# Mutating a minibinder against an Smr domain-containing protein

The target is an Smr domain-containing protein from Oscillospiraceae.

Target sequence: MEVYTVNLEEGMPYVDEALEHLEKSLRRAKSGGCKVVKFIHGYGSSGKGGKIRRAVRLELERKWERGELALVVPGERFSLFDPDTQQMMRRHFFVTRDSDMGRNNLGVTLVMLK

Starting binder sequence: MSERDRRLRQEAADVFLEGLVADVENNPDEDPQEIENRFVAGIAELAKRGDPEELLAKARRALERLRALRGR

Predicted complex (target, then binder):
């Protein structure tokens, strides 16, 4: 089992297209039995100025608030010392193998499905 | 150092080391070298913010458990 990685920034999409890709990816992850998804939404170096990042993070937070996701961990908090990351590790220890563990990567957000 | 900070560092070590032991138990065919690499890398990360004596004690105990699993 491993982290399902989805690049929402690839192809320089509009925000709406990125959000649609996010929705499709969550449905695919759930049907495929994946428990942890890493969304690459970027930091802003591609000229979008973080619009995809802000929209994706807001949408994921709203899904969590509605009870649709078990956890949301921004990449800059994804570390052994973060309480939410520790909860994710307890359920799915394979996340410790992910290359972004402890890297303070502002361009990704990880989620845990129910 | 606050009690909250101390607890967070203790929790990090416990979650990682207990998780590694459980993961190895559930994956008996994993390459021993990869297990060692994961253990060392995790200890290096934990050492950045932990009490070294407490971390070493926990690490030694986890290593003993890992050796017991490999000896079965």
């Amino acid at each position: 089992m491993e982290v399902y990685t989805v690049n929402l920034e690839e192809g320089m999409p509009y925000v709406d297209e990125a959000l649609e890709h996010l929705e499709k990816s969550l449905r695919r992850a759930k049907s495929g039995g994946c428990k942890v998804v890493k969304f690459i939404h970027g930091y802003g170096s591609s000229g979008k100025g973080g619009k995809i990042r802000r929209a994706v993070r807001l949408e994921l937070e709203r899904k969590w608030e509605r009870g649709e996701l078990a956890l949301v961990v921004p990449g800059e908090r994804f570390s052994l010392f973060d309480p939410d990351t520790q909860q994710m590790m307890r359920r799915h220890f394979f996340v410790t193998r992910d290359s972004d563990m402890g890297r303070n990567n502002l361009g990704v957000t990880l989620v845990m499905l129910k | 150092m606050s009690e909250r900070d101390r607890r967070l560092r203790q929790e990090a070590a416990d979650v990682f080391l207990e998780g590694l032991v459980a993961d190895v138990e559930n994956n008996p065919d994993e390459d021993p070298q990869e297990i060692e690499n994961r253990f060392v890398a995790g200890i290096a990360e934990l050492a950045k913010r932990g009490d070294p004596e407490e971390l070493l004690a926990k690490a030694r105990r986890a290593l003993e458990r890992l050796r017991a699993l490999r000896g079965r």

All structures and effects here come from computational prediction, and real binding may differ.

## 1. Position 12

In the starting design, our first reference, binder A12 in helix 1 rests against target F81. What follows from mutating A to V at position 12?

The mutation is predicted to weaken binding greatly. No reliable complex emerges, perhaps because branched valine is too bulky for this spot.

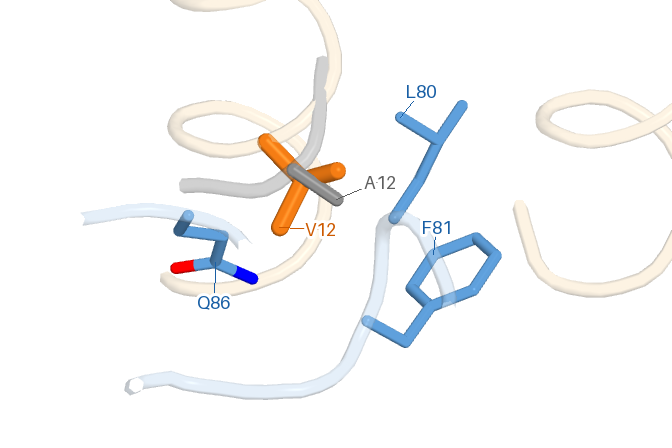
A to V at position 12 near target L80, F81 and Q86, with the old side chain gray, the new one orange and target residues blue. Throughout, dashed lines are the polar contacts of just the one model drawn; the discussion ignores those that don't recur across predictions.

## 2. Position 15

Binder V15 in helix 1 touches target Q86, M89 and R90. How does V to L at position 15 fare?

It brings a predicted gain and becomes the reference. L15 keeps Q86 and R90, though it and binder F16 both leave M89. Binder F16 now reaches target T96, binder R38 packs against target R97, and the binder's L8 backbone hydrogen-bonds to Q86. Leucine, longer and more helix-friendly, may seat the helix better.

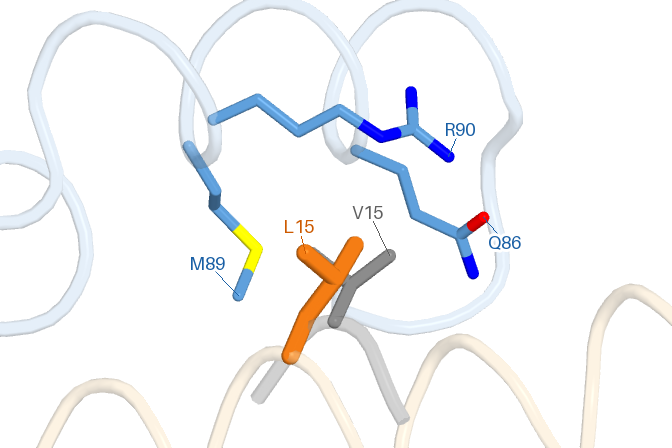
V to L at position 15, with target Q86, M89 and R90.

## 3. Position 23

Binder D23 in helix 1 lies against target F93 and forms a salt bridge with R97. What does D to E at position 23 do?

This design scores far below the reference. The binder sits differently, and E23 has no consistent partner. The charge is unchanged, so side-chain length probably matters.

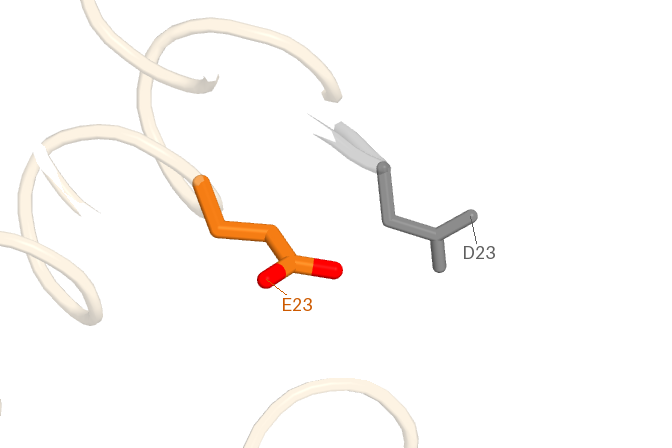
D to E at position 23, with the old binder overlaid on the new pose.

## 4. Positions 15, 38 and 49

Binder L15 touches target Q86 and R90; in helix 2, binder R38 meets target R97 and binder R49 meets target F81. What if we combine L to N at position 15, R to Q at position 38 and R to M at position 49?

A large predicted loss follows. Q38 and M49 keep their partners, while N15 hydrogen-bonds to the Q86 backbone but leaves R90. Binder L8 loses its contacts, and binder E11 its salt bridge with R90. Helix 1 may be loosened, though no mutation can be singled out.

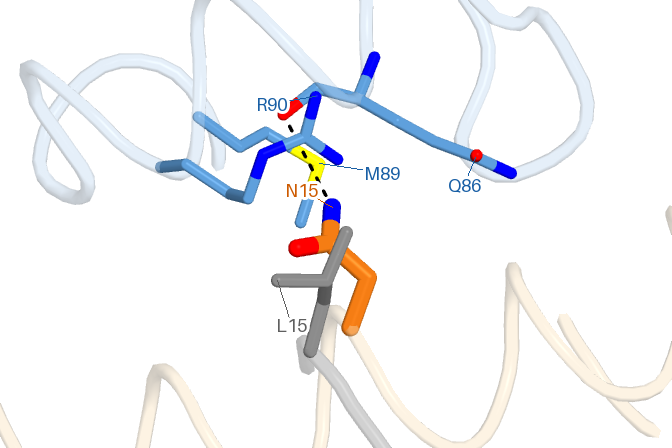
L to N at position 15, with target Q86, M89 and R90.

## 5. Positions 12, 20 and 30

Binder A12 now touches target L80 and F81, binder L20 in helix 1 touches target F93, and the binder's loop residue E30 pairs with target R97. What comes of A to V at position 12, L to Y at position 20 and E to P at position 30?

The design falls far below the reference, with no dependable placement. Valine was damaging alone in design 1 and may suffice to explain this.

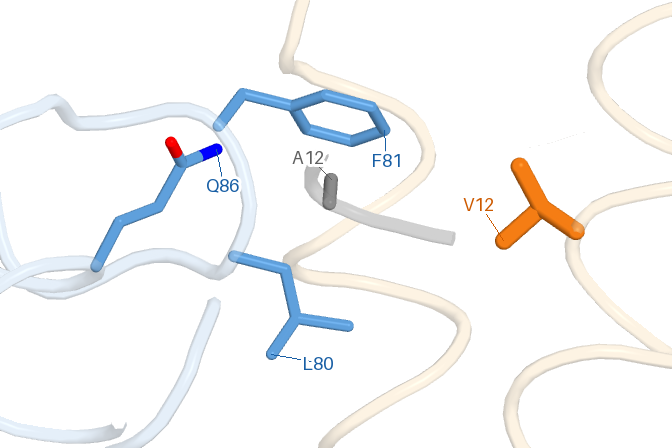
A to V at position 12, overlaid on the reference pose near target L80, F81 and Q86.

## 6. Positions 30, 46 and 48

Binder E30 pairs with target R97. In helix 2, binder L46 covers target L80 and F81, while binder K48 has no regular partner. How do E to L at position 30, L to M at position 46 and K to R at position 48 perform?

They are predicted to weaken binding sharply, leaving the pose uncertain. Removing a salt bridge and reshaping a hydrophobic contact could both contribute.

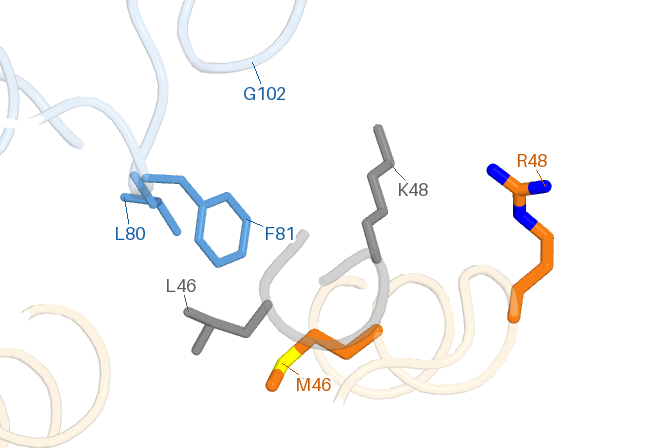
L to M at position 46 and K to R at position 48, overlaid on the reference pose near target L80, F81 and G102.

## 7. Positions 15, 16 and 45

Binder L15 contacts target Q86 and R90, and its neighbor F16 contacts target L80, F93 and T96. Binder E45 in helix 2 grazes target L80, F81 and G102. What happens with L to Q at position 15, F to A at position 16 and E to Q at position 45?

The predicted loss is large, and no convincing complex forms. Losing leucine and the aromatic ring probably strips hydrophobic surface from the interface.

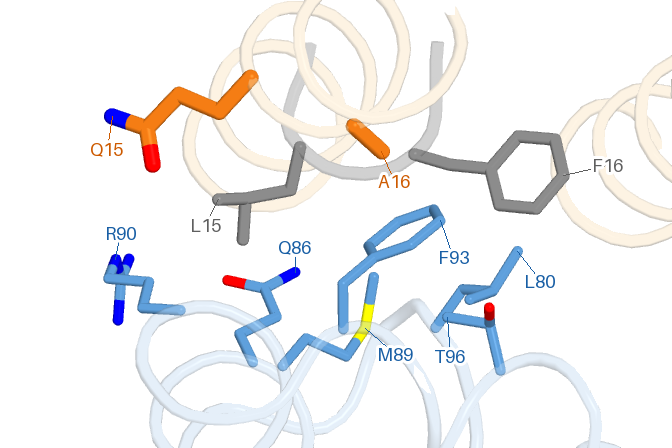
L to Q at position 15 and F to A at position 16, overlaid on the reference pose near target L80, Q86, M89, R90, F93 and T96.

## 8. Positions 8, 15 and 49

Binder L8 in helix 1 contacts target P83 and Q86, binder L15 contacts target Q86 and R90, and binder R49 contacts target F81. Where do L to I at position 8, L to T at position 15 and R to Y at position 49 leave the design?

It scores far below the reference. I8 moves to F81, T15 trades R90 for M89, and Y49 stays on F81. Isoleucine and threonine branch close to the backbone, which may suit this helix less well.

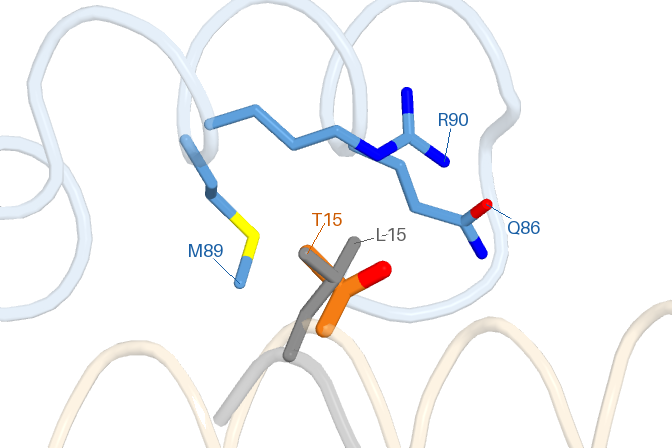
L to T at position 15, with target Q86, M89 and R90.

## 9. Positions 13, 23 and 46

Binder A13 in helix 1 has no lasting contact, binder D23 meets target F93 and R97, and binder L46 meets target L80 and F81. What is the effect of A to D at position 13, D to H at position 23 and L to E at position 46?

Predicted binding weakens greatly, with no settled pose. Plausibly, histidine forfeits the salt bridge while glutamate puts charge against a hydrophobic patch.

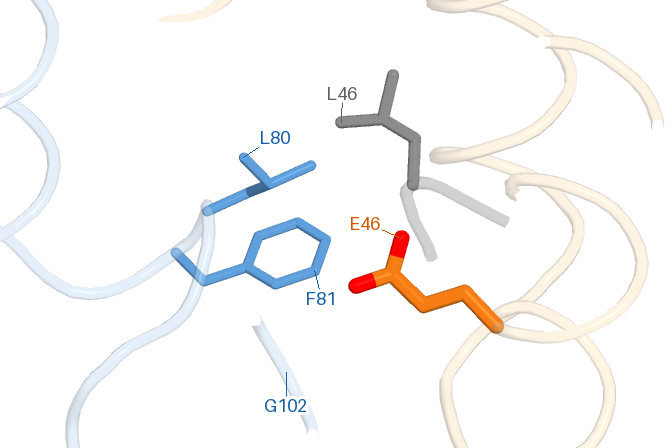
L to E at position 46, overlaid on the reference pose near target L80, F81 and G102.

## 10. Positions 4, 15 and 45

Binder R4 in helix 1 brushes target P83, binder L15 rests on target Q86 and R90, and binder E45 skims target L80, F81 and G102. How do R to N at position 4, L to R at position 15 and E to L at position 45 compare?

They give a large predicted loss and no trustworthy placement. Repulsion between binder R15 and target R90 is one possible cause.

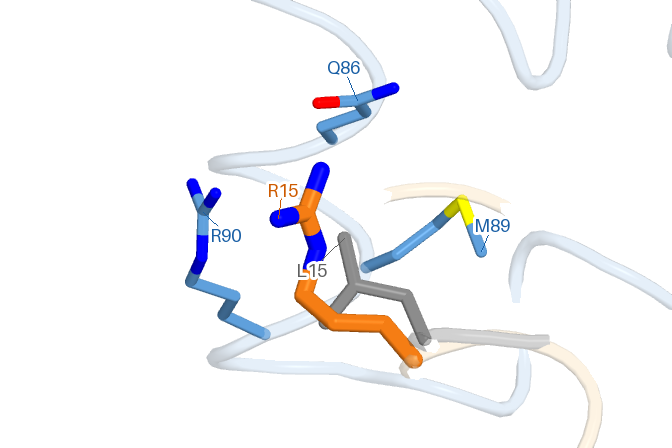
L to R at position 15, overlaid on the reference pose near target Q86, M89 and R90.

## 11. Positions 12, 38 and 64

Binder A12 touches target L80 and F81, binder R38 lies against the similarly charged target R97, and binder E64 in helix 3 has no steady partner. What about A to G at position 12, R to F at position 38 and E to A at position 64?

The combination scores far below the reference. Its pose is unresolved, so contacts cannot tell us why.

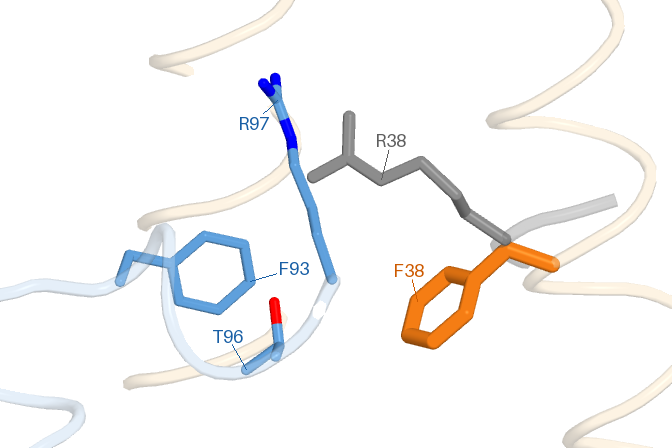
R to F at position 38, overlaid on the reference pose near target F93, T96 and R97.

## 12. Position 45

Binder E45 only grazes target L80, F81 and G102. What does E to Q at position 45 do alone?

Predicted binding is about unchanged, and the reference stays. Q45 hydrogen-bonds to the backbone of target M101 without evident benefit. This points to the other mutations as the problem in design 7.

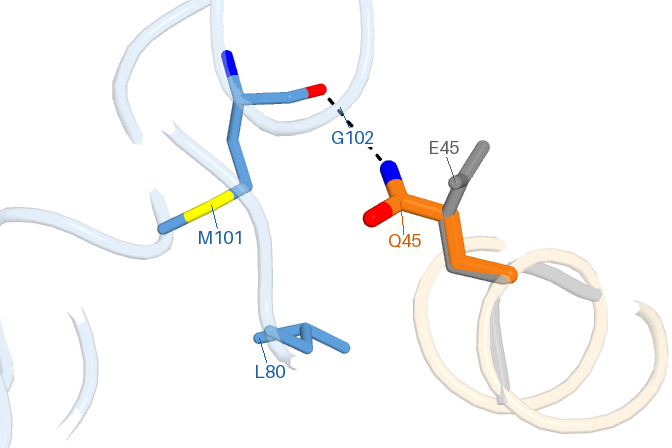
E to Q at position 45, with target L80, M101 and G102.

## 13. Positions 4, 15 and 30

Binder R4 brushes target P83, binder L15 contacts target Q86 and R90, and binder E30 pairs with target R97. What results from R to M at position 4, L to K at position 15 and E to D at position 30?

These are predicted to weaken binding severely, and the binder finds no clear position. As in design 10, positive charge beside R90 is a suspect, though not isolated.

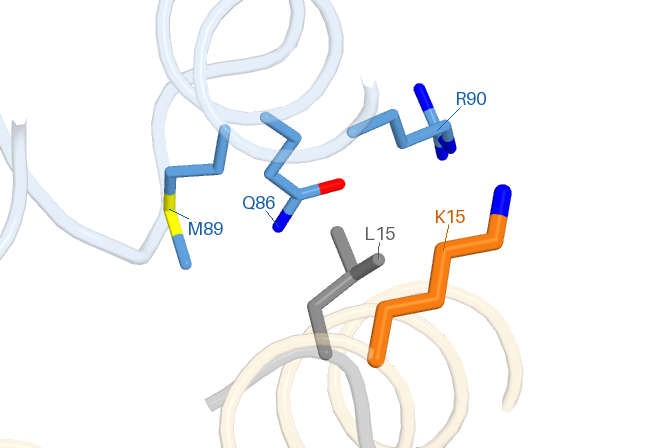
L to K at position 15, overlaid on the reference pose near target Q86, M89 and R90.

## 14. Position 8

Binder L8 packs against target P83, and its backbone hydrogen-bonds to Q86. How does L to N at position 8 fare?

It scores about level with the reference and is not kept. N8 instead touches target F81 and hydrogen-bonds to its backbone, apparently an even trade.

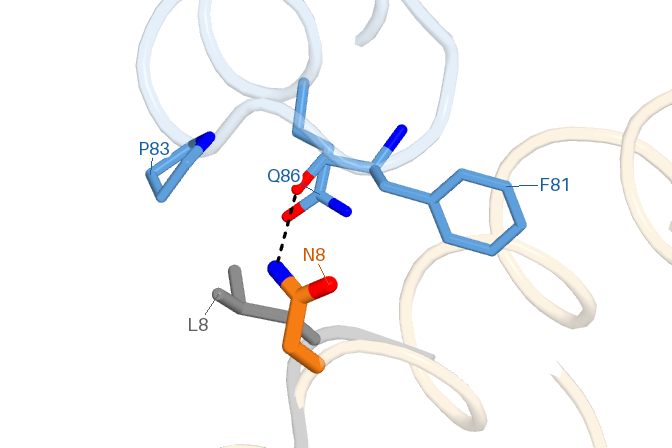
L to N at position 8, with target F81, P83 and Q86.

## 15. Positions 8, 19 and 48

Binder L8 contacts target P83 and Q86, binder G19 in helix 1 lightly touches target F93, and binder K48 has no regular partner. What follows from L to F at position 8, G to M at position 19 and K to A at position 48?

A large predicted loss results, without a credible complex. The added bulk at 8 or 19 may keep helix 1 from approaching the target.

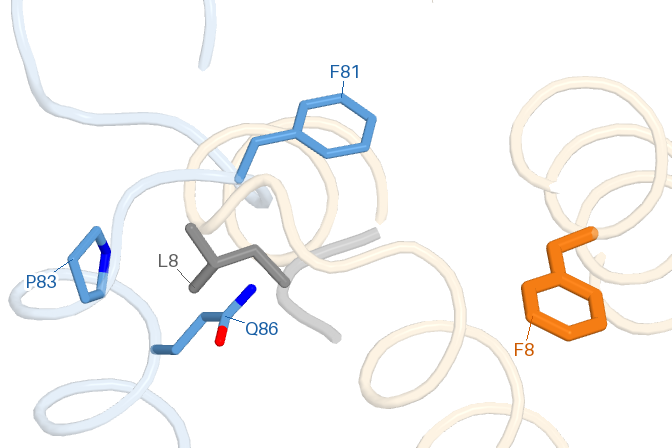
L to F at position 8, overlaid on the reference pose near target F81, P83 and Q86.

## 16. Positions 12, 45 and 57

Binder A12 rests on target L80 and F81, binder E45 skims those residues and G102, and binder A57 in helix 3 has no consistent contact. What do A to G at position 12, E to Q at position 45 and A to R at position 57 do together?

They are predicted to strengthen binding, making this the new reference. G12 just brushes target L80 and Q86, and R57 finds no steady partner. Q45 packs against target L80, M101 and G102 and hydrogen-bonds to the L80 backbone. Since Q45 alone was neutral, glycine may allow a closer fit, but its role is not isolated and it also appeared in design 11.

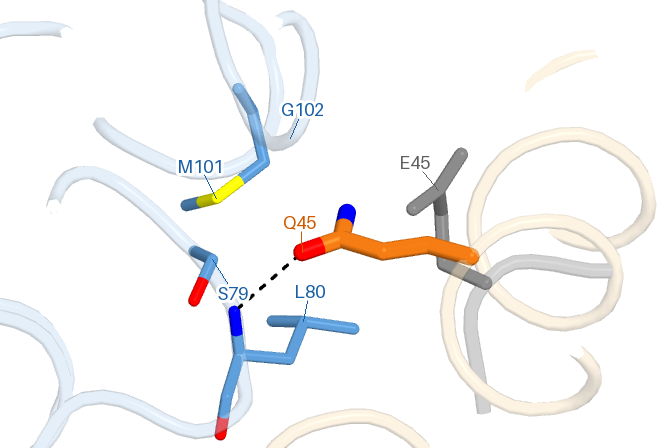
E to Q at position 45, with target S79, L80, M101 and G102.

## 17. Position 38

Binder R38 packs against target R97 despite their shared charge. What does R to W at position 38 change?

The design scores about the same, so the reference stands. W38 touches target F93 and R97 and hydrogen-bonds to T96, but binder D23 loses its contact with F93, possibly offsetting any benefit.

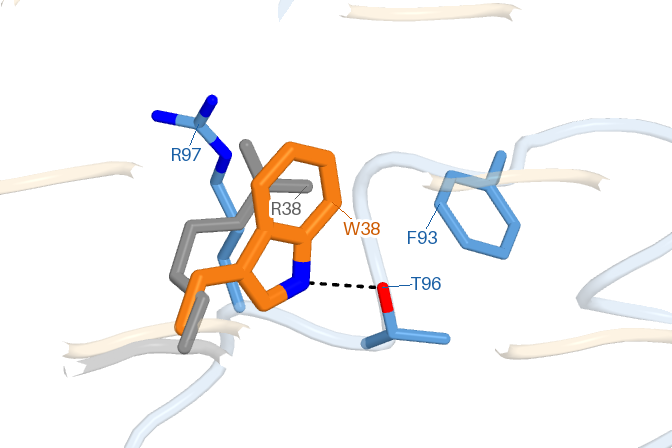
R to W at position 38, with target F93, T96 and R97.

## 18. Positions 9, 38 and 50

Binder R9 in helix 1 touches target F81, binder R38 meets target R97, and the binder's loop residue G50 has no stable contact. How do R to N at position 9, R to H at position 38 and G to V at position 50 perform?

The design scores above the reference and replaces it. N9 keeps F81, which V50 grazes. H38 packs against target F93, T96 and R97 and hydrogen-bonds to T96. Binder E30 loses its salt bridge and binder Q45 its L80 contacts. A compact, mostly neutral ring may suit the site beside R97, although the credit cannot be assigned.

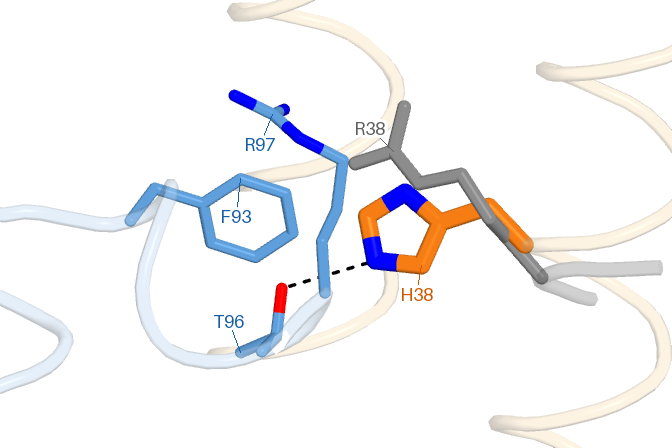
R to H at position 38, with target F93, T96 and R97.

## 19. Position 9

Binder N9 lies against target F81. What happens with N to R at position 9?

Predicted binding hardly changes, and the reference keeps N9. R9 also touches F81, suggesting that the previous gain came from H38, V50 or both.

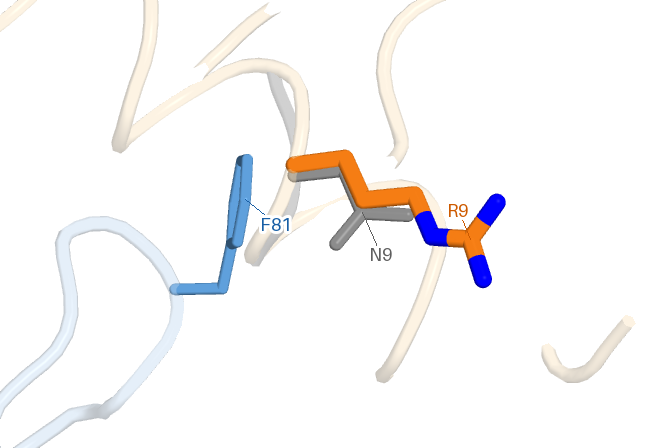
N to R at position 9, with target F81.

## What the target wants from a binder

Design 18 is the best overall, scoring far above the start with a confidently predicted interface. It carries the mutations from designs 2, 16 and 18.

Final binder sequence: MSERDRRLNQEGADLFLEGLVADVENNPDEDPQEIENHFVAGIAQLAKRVDPEELLRKARRALERLRALRGR

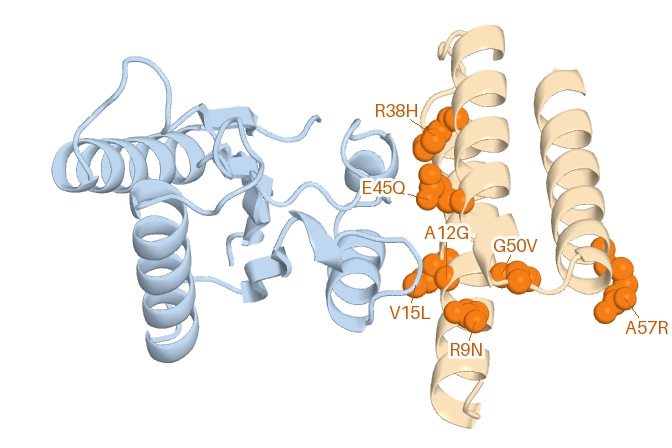
The final complex, with the target pale blue, the binder pale orange and side chains that differ from the start as orange spheres.

The predictions favor hydrophobic cover for target L80, F81 and F93, supplied by binder F16, L20 and L46, with R49 also against F81. Leucine is favored at binder position 15, against target Q86 and R90. The target's arginines take acidic partners: binder E11 for R90, and the short D23 for R97. Histidine at binder position 38 fits beside target F93, T96 and R97.

Binder position 12 appears to need alanine or glycine, while 8, 9 and 45 tolerate some substitution. The clearest things to avoid are valine at 12 and glutamate at 23. Polar or charged residues at 15, loss of the ring at 16, bulk at 19 and charge at 46 also look unfavorable, but were tested only alongside other mutations.